The starting design was a nanobody (VHH) directed at the UPF0235 protein ENN21_09055 from unclassified Spirochaetota. All structures and outcomes described here were computational predictions, untested by experiment.

Target sequence, possibly a single domain: MLPVYRCRPMNNMIMVDIIVSPKSSRQGVRLDDSGRIKVYLNSPPVDGKANEECLKLLSKTLGVAKTMISIERGASGRKKTLKIFGISREELAERIGKADLKK

Starting design: QVQLQESGGGLVAAGGSLRLSCAASGNIFRIEYMGWYRQAPGKERELVASISLDGRTNYADSVKGRFTISRDNAKNTVYLAMASLKPEDTAVYYCAATERFYFGARLSDEDLYDYWGQGTQVTVSS

A model of the two together, with the target as the first chain:
């Protein structure tokens, strides 16, 4: 008898690239011309502080729990690949688009 | 983790038709975008056509009206139907794919694609 799997969160998983700009005077989320998310953070890039701020900001921006966002690649670099669960592509695009329009 | 295998290249006379296929295999979660690039000798690789998971397409001006990109999401396979072929279409054609989602992306940016095939030669004789 095969084990019964709960539907894994991967069915709602979206992989995105971000570019993090630490030590910014203003915290924010924008889109670049290539459709990558740029994340401006106040924190310096030390001891995971920028990563923690990044996850908090994206959690707030996207309306998903921080535990629904994980860094898959580039944890120590400014270019990162994230997995995001619990949000549709349409809602993700809407939330990021609203954030990009703010000044 | 994702491998791309092109097929369908070859020699064809000008005005002829050819159909390329590219199947993705391996540890696939979900391929957001697939595309075809080409590189002629001595030239930079250029976008030919791309297609999103939901079927939105983009074509280079030089092939618009002659080439059609399509995909079979169940098979993780992308196709390029090429008609009215010209000697200028002679190139190595590369399949490209990514599992990453992009917002308003110009699907022509090579940096968007994680996986690339080895290429298939298309030669159009005059």
């Amino acid at each position: 008898m095969l084990p019964v799997y709960r539907c894994r969160p991967m069915n709602n998983m979206i992989m995105v690239d971000i570019i993090v700009s630490p030590k910014s005077s203003r915290q924010g989320v924008r889109l670049d011309d290539s459709g990558r998310i740029k994340v401006y953070l106040n924190s310096p890039p030390v001891d995971g502080k920028a990563n923690e701020e990044c996850l908090k900001l994206l959690s707030k921006t996207l309306g998903v729990a921080k535990t629904m966002i994980s860094i898959e690649r580039g944890a120590s670099g400014r270019k990162k690949t994230l997995k995001i669960f619990g949000i549709s592509r349409e809602e993700l695009a809407e939330r990021i688009g609203k954030a990009d329009l703010k000044k | 983790q994702v491998q791309l295998q092109e097929s369908g290249g070859g020699l064809v006379a000008a005005g002829g038709s050819l159909r390329l296929s590219c199947a993705a295999s391996g540890n696939i979660f979900r391929i957001e975008y697939m595309g075809w690039y080409r590189q002629a000798p001595g030239k930079e690789r250029e976008l030919v056509a791309s297609i999103s998971l939901d079927g939105r397409t983009n074509y280079a001006d030089s092939v618009k009206g002659r080439f059609t990109i399509s995909r079979d999401n169940a098979k993780n396979t992308v196709y390029l139907a090429m008609a009215s072929l010209k000697p200028e279409d002679t190139a190595v054609y590369y399949c490209a794919a990514t599992e990453r989602f992009y917002f308003g992306a110009r699907l022509s940016d090579e940096d968007l694609y994680d996986y690339w095939g080895q290429g298939t030669q298309v030669t159009v004789s005059s």

Numbering is sequential along each chain, and residues belong to the binder unless assigned to the target. In CDR3, Phe101 made a backbone hydrogen bond with target Met15, on a strand, and packed against target Ile14 and Arg89. Arg100 and Tyr102 both engaged target Asp17, while Phe103 lay among hydrophobic target residues including Leu31, Leu92 and Ala93. In CDR1, Phe29 rested on target Met10 and Met13, Arg30 hydrogen-bonded to the target backbone, and Glu32 formed a salt bridge with target Arg89.

## Candidate 1

The predicted effect of Arg30Asn/Glu32Asp/Asp109Leu on affinity was strongly detrimental. No reliable pose emerged, so the new contacts were unknown. Shortening Glu32 may have strained its salt bridge with target Arg89, but the three edits could not be separated.

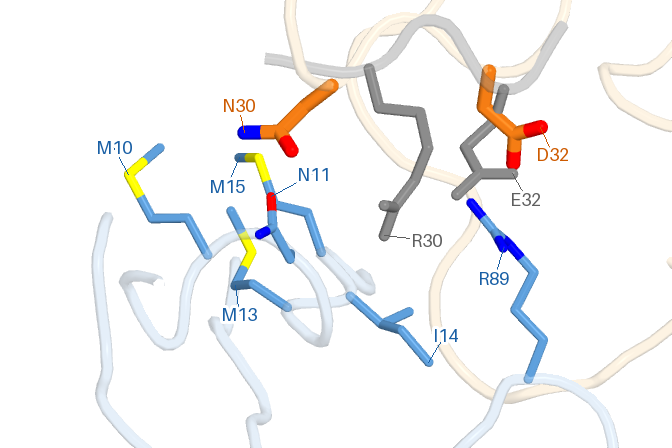
Arg30Asn/Glu32Asp laid onto the earlier pose near target Asn11, Met13 and Arg89, with old side chains gray, new ones orange and target residues blue. Each close-up shows one of several predicted models, with close polar atoms joined by dashes; only those that persist from model to model count as bonds in the text.

## Candidate 2

The modeled complex suggested that Arg30Glu left binding essentially unchanged from the starting design. Arg30 had hydrogen-bonded to the backbone of target Asn11 and Met13 while lying near the like charge of target Arg89. Glutamate gave up those bonds for a salt bridge with that arginine, apparently an even trade.

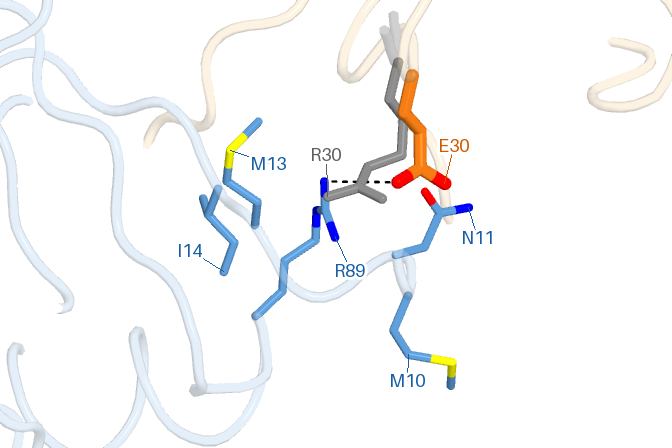
Arg30Glu beside target Asn11, Met13 and Arg89.

## Candidate 3

Introduced into the starting design, Phe29Ile produced no net change in predicted binding. Isoleucine kept the packing on target Met13 but not Met10, and Arg30 lost its hydrogen bond to target Met13. These contacts seemed to contribute little.

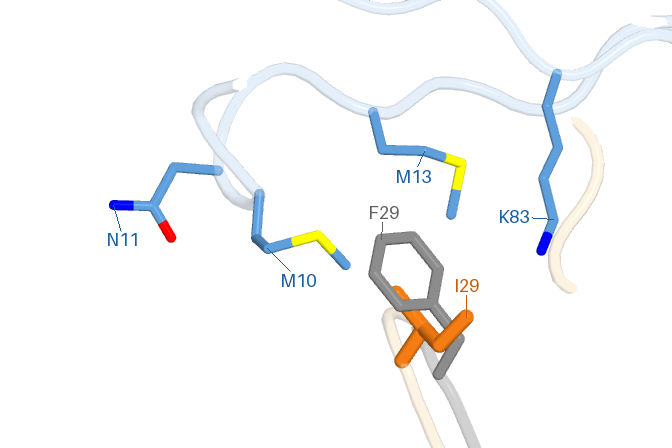
Phe29Ile near target Met10 and Met13.

## Candidate 4

In simulations, the Phe29Tyr/Phe101Gly/Ala105Ser variant bound far less favorably than the starting design. The model could not place it with confidence. Glycine removed the ring that had packed on target Ile14 and Arg89, a plausible cost, although the other edits may have contributed.

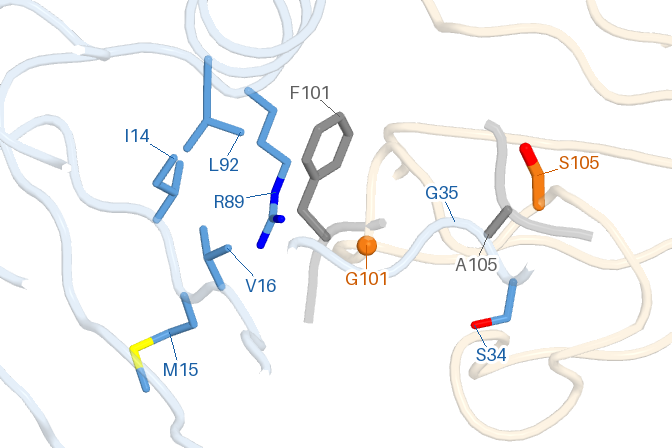
Phe101Gly/Ala105Ser with target Ile14, Met15, Ser34 and Arg89.

## Candidate 5

Arg30Trp had no expected effect on affinity. The indole replaced arginine's hydrogen bonds with packing across target Met10, Asn11, Met13 and Arg89. Position 30 thus appeared to accept positive, negative and aromatic side chains alike.

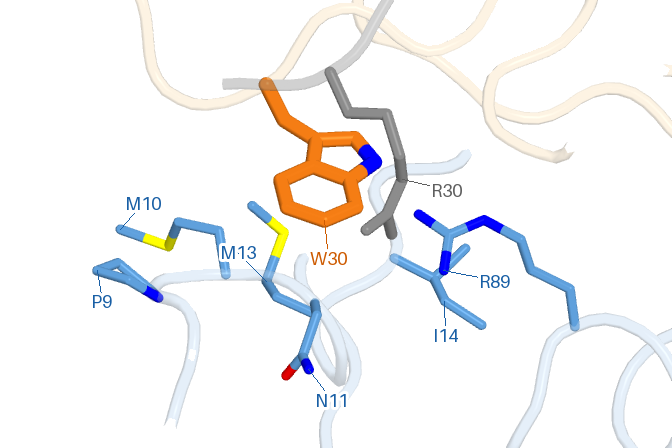
Arg30Trp with target Met10, Asn11, Met13 and Arg89.

## Candidate 6

The model suggested that Phe29Leu neither tightened nor loosened binding. Like isoleucine, leucine packed only on target Met13, and Arg30 ceased to pack on target Arg89. A smaller hydrophobic side chain apparently sufficed at position 29.

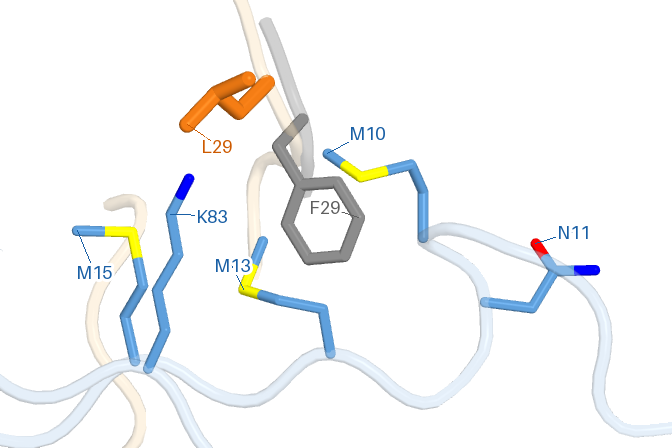
Phe29Leu near target Met10 and Met13.

## Candidate 7

Glu99Gln brought no net change in computed binding. Both side chains only grazed target Met15, so the charge probably had little role at the interface.

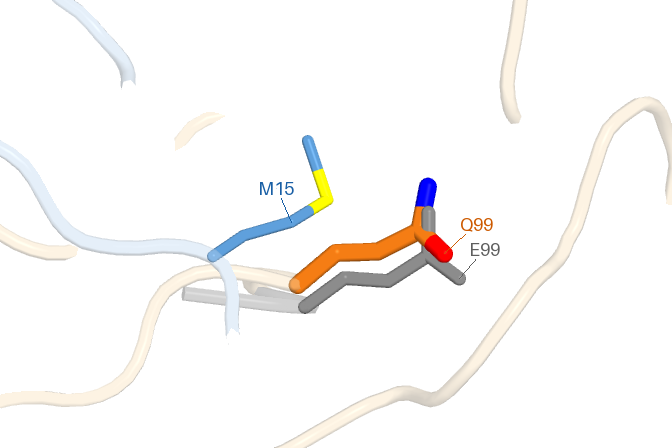
Glu99Gln next to target Met15.

## Candidate 8

The Glu99Asp/Arg100Gln/Asp109Glu variant was predicted to bind far less favorably than the starting design. Its pose was unresolved. Arg100 had packed on target Met15 and formed a salt bridge with target Asp17, which neutral glutamine could not reproduce. That loss was a possible cause, but it was not tested alone.

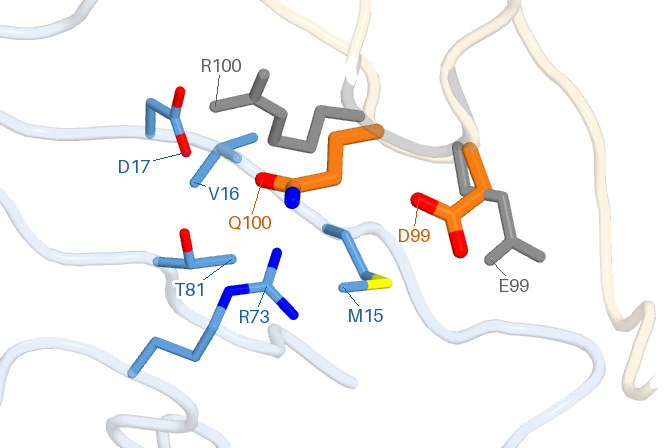
Glu99Asp/Arg100Gln laid onto the earlier pose near target Met15, Asp17 and Arg73.

## Candidate 9

The computed effect of Phe101Glu on affinity was severely detrimental. No dependable pose was found. Although target Arg89 offered an opposite charge nearby, a carboxylate was presumably a poor substitute for a ring packed against target Ile14.

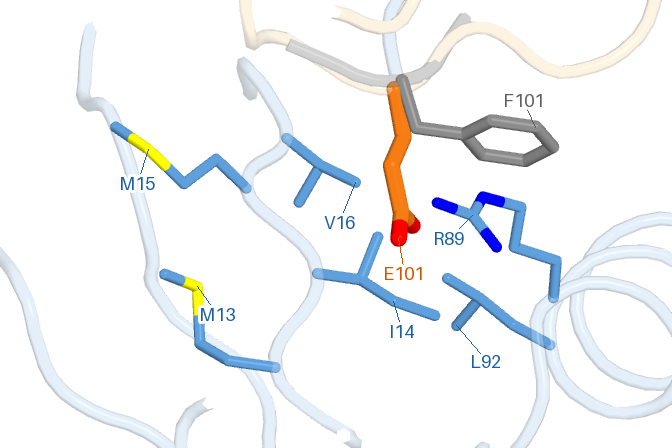
Phe101Glu laid onto the earlier pose near target Ile14, Met15 and Arg89.

## Candidate 10

The modeled complex suggested that Leu112Gln tightened binding greatly. Leucine had scarcely reached target Ser34, whereas the glutamine amide hydrogen-bonded to the backbone of that loop residue. Glu99 also gained packing on target Met15, and Asp111 a salt bridge with target Lys79. A polar partner for the loop may have helped seat CDR3, and this candidate became the best design so far.

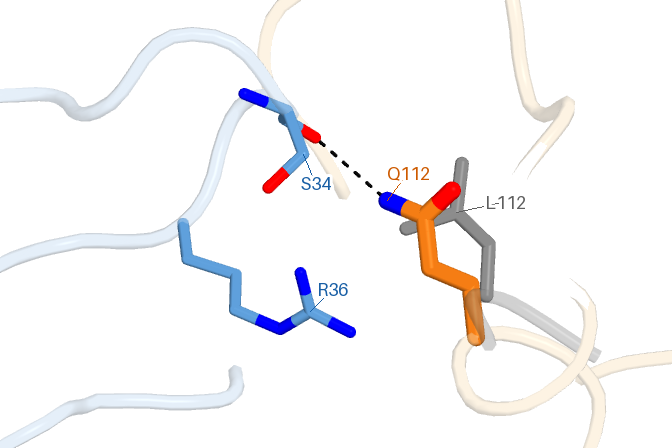
Leu112Gln with target Ser34 and Arg36.

## Candidate 11

Introduced into the best design so far, Phe103Pro produced a gain in predicted binding. Phenylalanine had packed on target Leu31, Gly35, Ile37, Leu92, Ala93 and Ile96, with a backbone hydrogen bond to target Gly35. Proline retained only the packing on target Leu31 and Ala93, and Glu99 lost its packing on target Met15. The contacts did not explain the gain, though proline may have stiffened CDR3 in a suitable shape. The edit was carried forward alongside Leu112Gln.

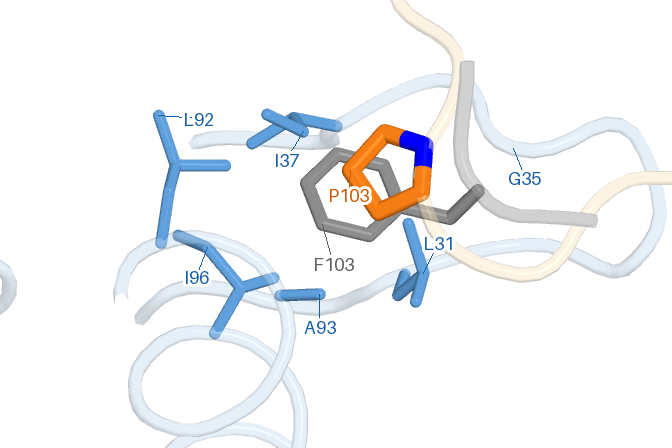
Phe103Pro among target Leu31, Gly35, Leu92 and Ala93.

## Candidate 12

In simulations on this new background, the Glu99Gln variant bound about as favorably as the best design so far. Position 99 again only brushed target Met15, with or without its charge, and the edit was not kept.

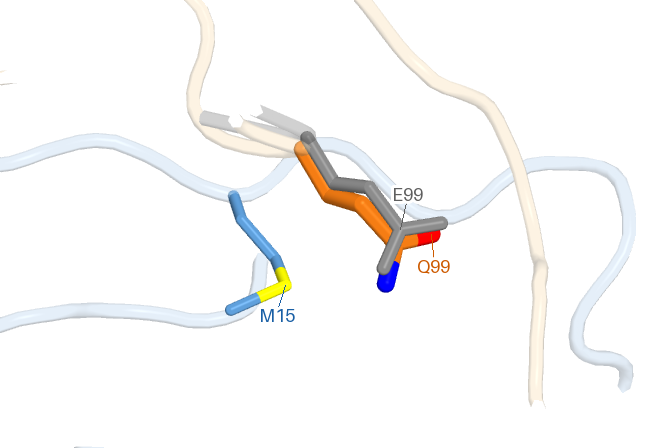
Glu99Gln beside target Met15.

## Candidate 13

Asp109Glu was not expected to affect affinity. Asp109 by now formed a salt bridge with target Arg36. The longer glutamate preserved it and added a hydrogen bond to target Ser34, without evident benefit, so aspartate stayed.

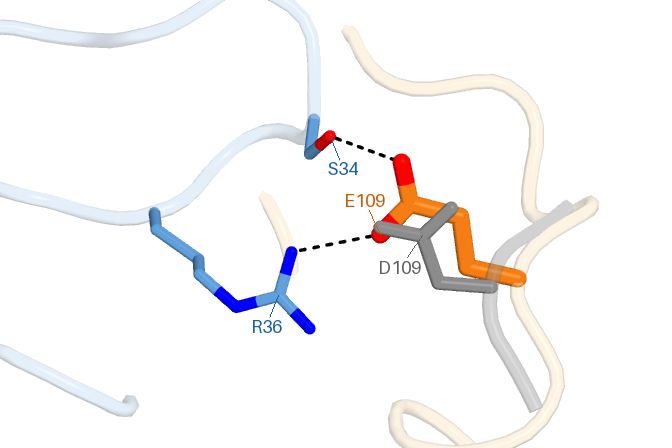
Asp109Glu with target Ser34 and Arg36.

## Candidate 14

The model indicated that Glu32Pro loosened binding sharply relative to the best design so far. Glu32 had packed against target Arg89 and paired with its charge, whereas proline hardly met it. Arg30 also lost its hydrogen bond to target Met13. Loss of the salt bridge, perhaps with distortion of CDR1, was the likely cause.

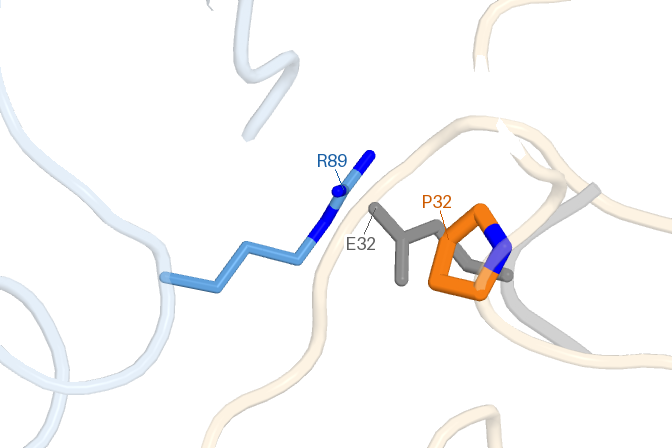
Glu32Pro facing target Arg89.

## Candidate 15

Introduced into the best design so far, Phe101Val produced a large loss in predicted binding. The variant could not be positioned reliably. Phe101 had spanned target Ile14, Val16, Arg89 and Leu92, and valine, though hydrophobic, was probably too small to do so. The results with glutamate and glycine were also consistent with a need for nonpolar bulk.

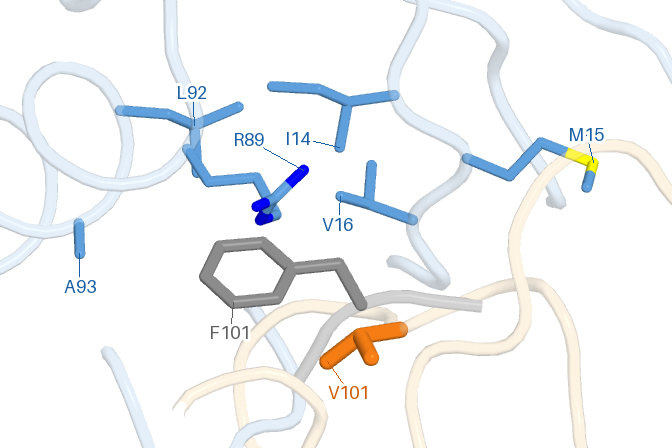
Phe101Val laid onto the earlier pose among target Ile14, Val16, Arg89 and Leu92.

## Candidate 16

The Leu53Ile variant was modeled to bind as favorably as the best design so far. Both isomers at this CDR2 position made only marginal contact with target Arg89, so their branching seemed to matter little.

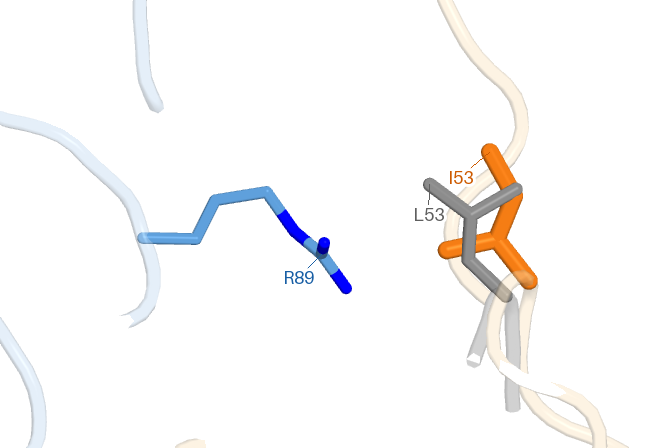
Leu53Ile near target Arg89.

## Candidate 17

The predicted effect of Glu99Gln/Tyr102Phe/Asp109Glu on affinity was beneficial. Phe102 lost tyrosine's hydrogen bond to target Asp17 but still packed on target Asp17, Gly35 and Arg36. Glu109 maintained the salt bridge with target Arg36, and Gln99 remained peripheral. Elsewhere, Pro103 gained packing on target Gly35, Gln112 lost packing on target Arg36, and Arg100 came near that arginine's like charge.

These shifts offered no clear explanation. Glu99Gln and Asp109Glu had each been neutral on this background, but Tyr102Phe was never tested alone, so the gain could only be assigned to the combination. All three edits were kept.

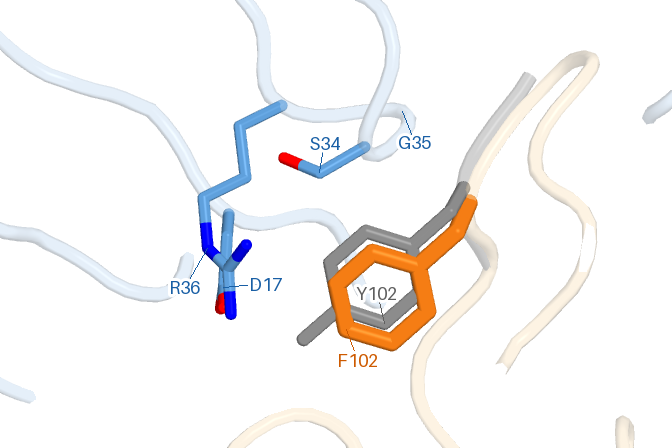
Tyr102Phe with target Asp17, Gly35 and Arg36.

## Final design

The best design overall carried Glu99Gln/Tyr102Phe/Phe103Pro/Asp109Glu/Leu112Gln, all in CDR3. It was predicted to bind far better than the starting design, with a confidently modeled interface.

Final sequence: QVQLQESGGGLVAAGGSLRLSCAASGNIFRIEYMGWYRQAPGKERELVASISLDGRTNYADSVKGRFTISRDNAKNTVYLAMASLKPEDTAVYYCAATQRFFPGARLSEEDQYDYWGQGTQVTVSS

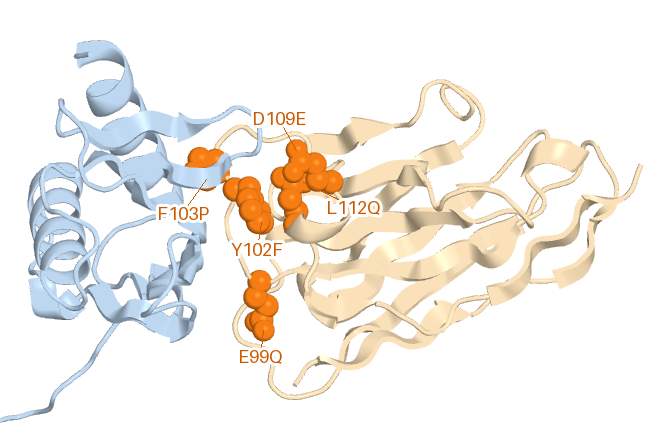
The final complex, with the target pale blue, the binder pale orange and side chains that differ from the start as orange spheres.

## Preferences of the target

The predictions favored a large hydrophobic side chain at position 101, where phenylalanine covered target Ile14, Val16, Arg89 and Leu92, and glutamate at position 32, paired with target Arg89. They also favored glutamine over leucine at position 112, bonded to the backbone of target Ser34, and proline over phenylalanine at position 103, against target Leu31 and Ala93.

Arg100, paired with target Asp17, appeared worth keeping, though the evidence came from a combined edit. Position 102 packed on the target with either aromatic residue and did not appear to need a hydroxyl. In the final model, Glu109 and Asp111 both paired with target Arg36, and Asp54 with target Arg89, so acidic residues complemented both arginines.

Positions 29, 30 and 53 tolerated the single edits tried, as did Glu99Gln and Asp109Glu, and added contacts alone did not ensure a gain. The clearest changes to avoid, according to the predictions, were a small or acidic side chain at position 101 and proline in place of Glu32.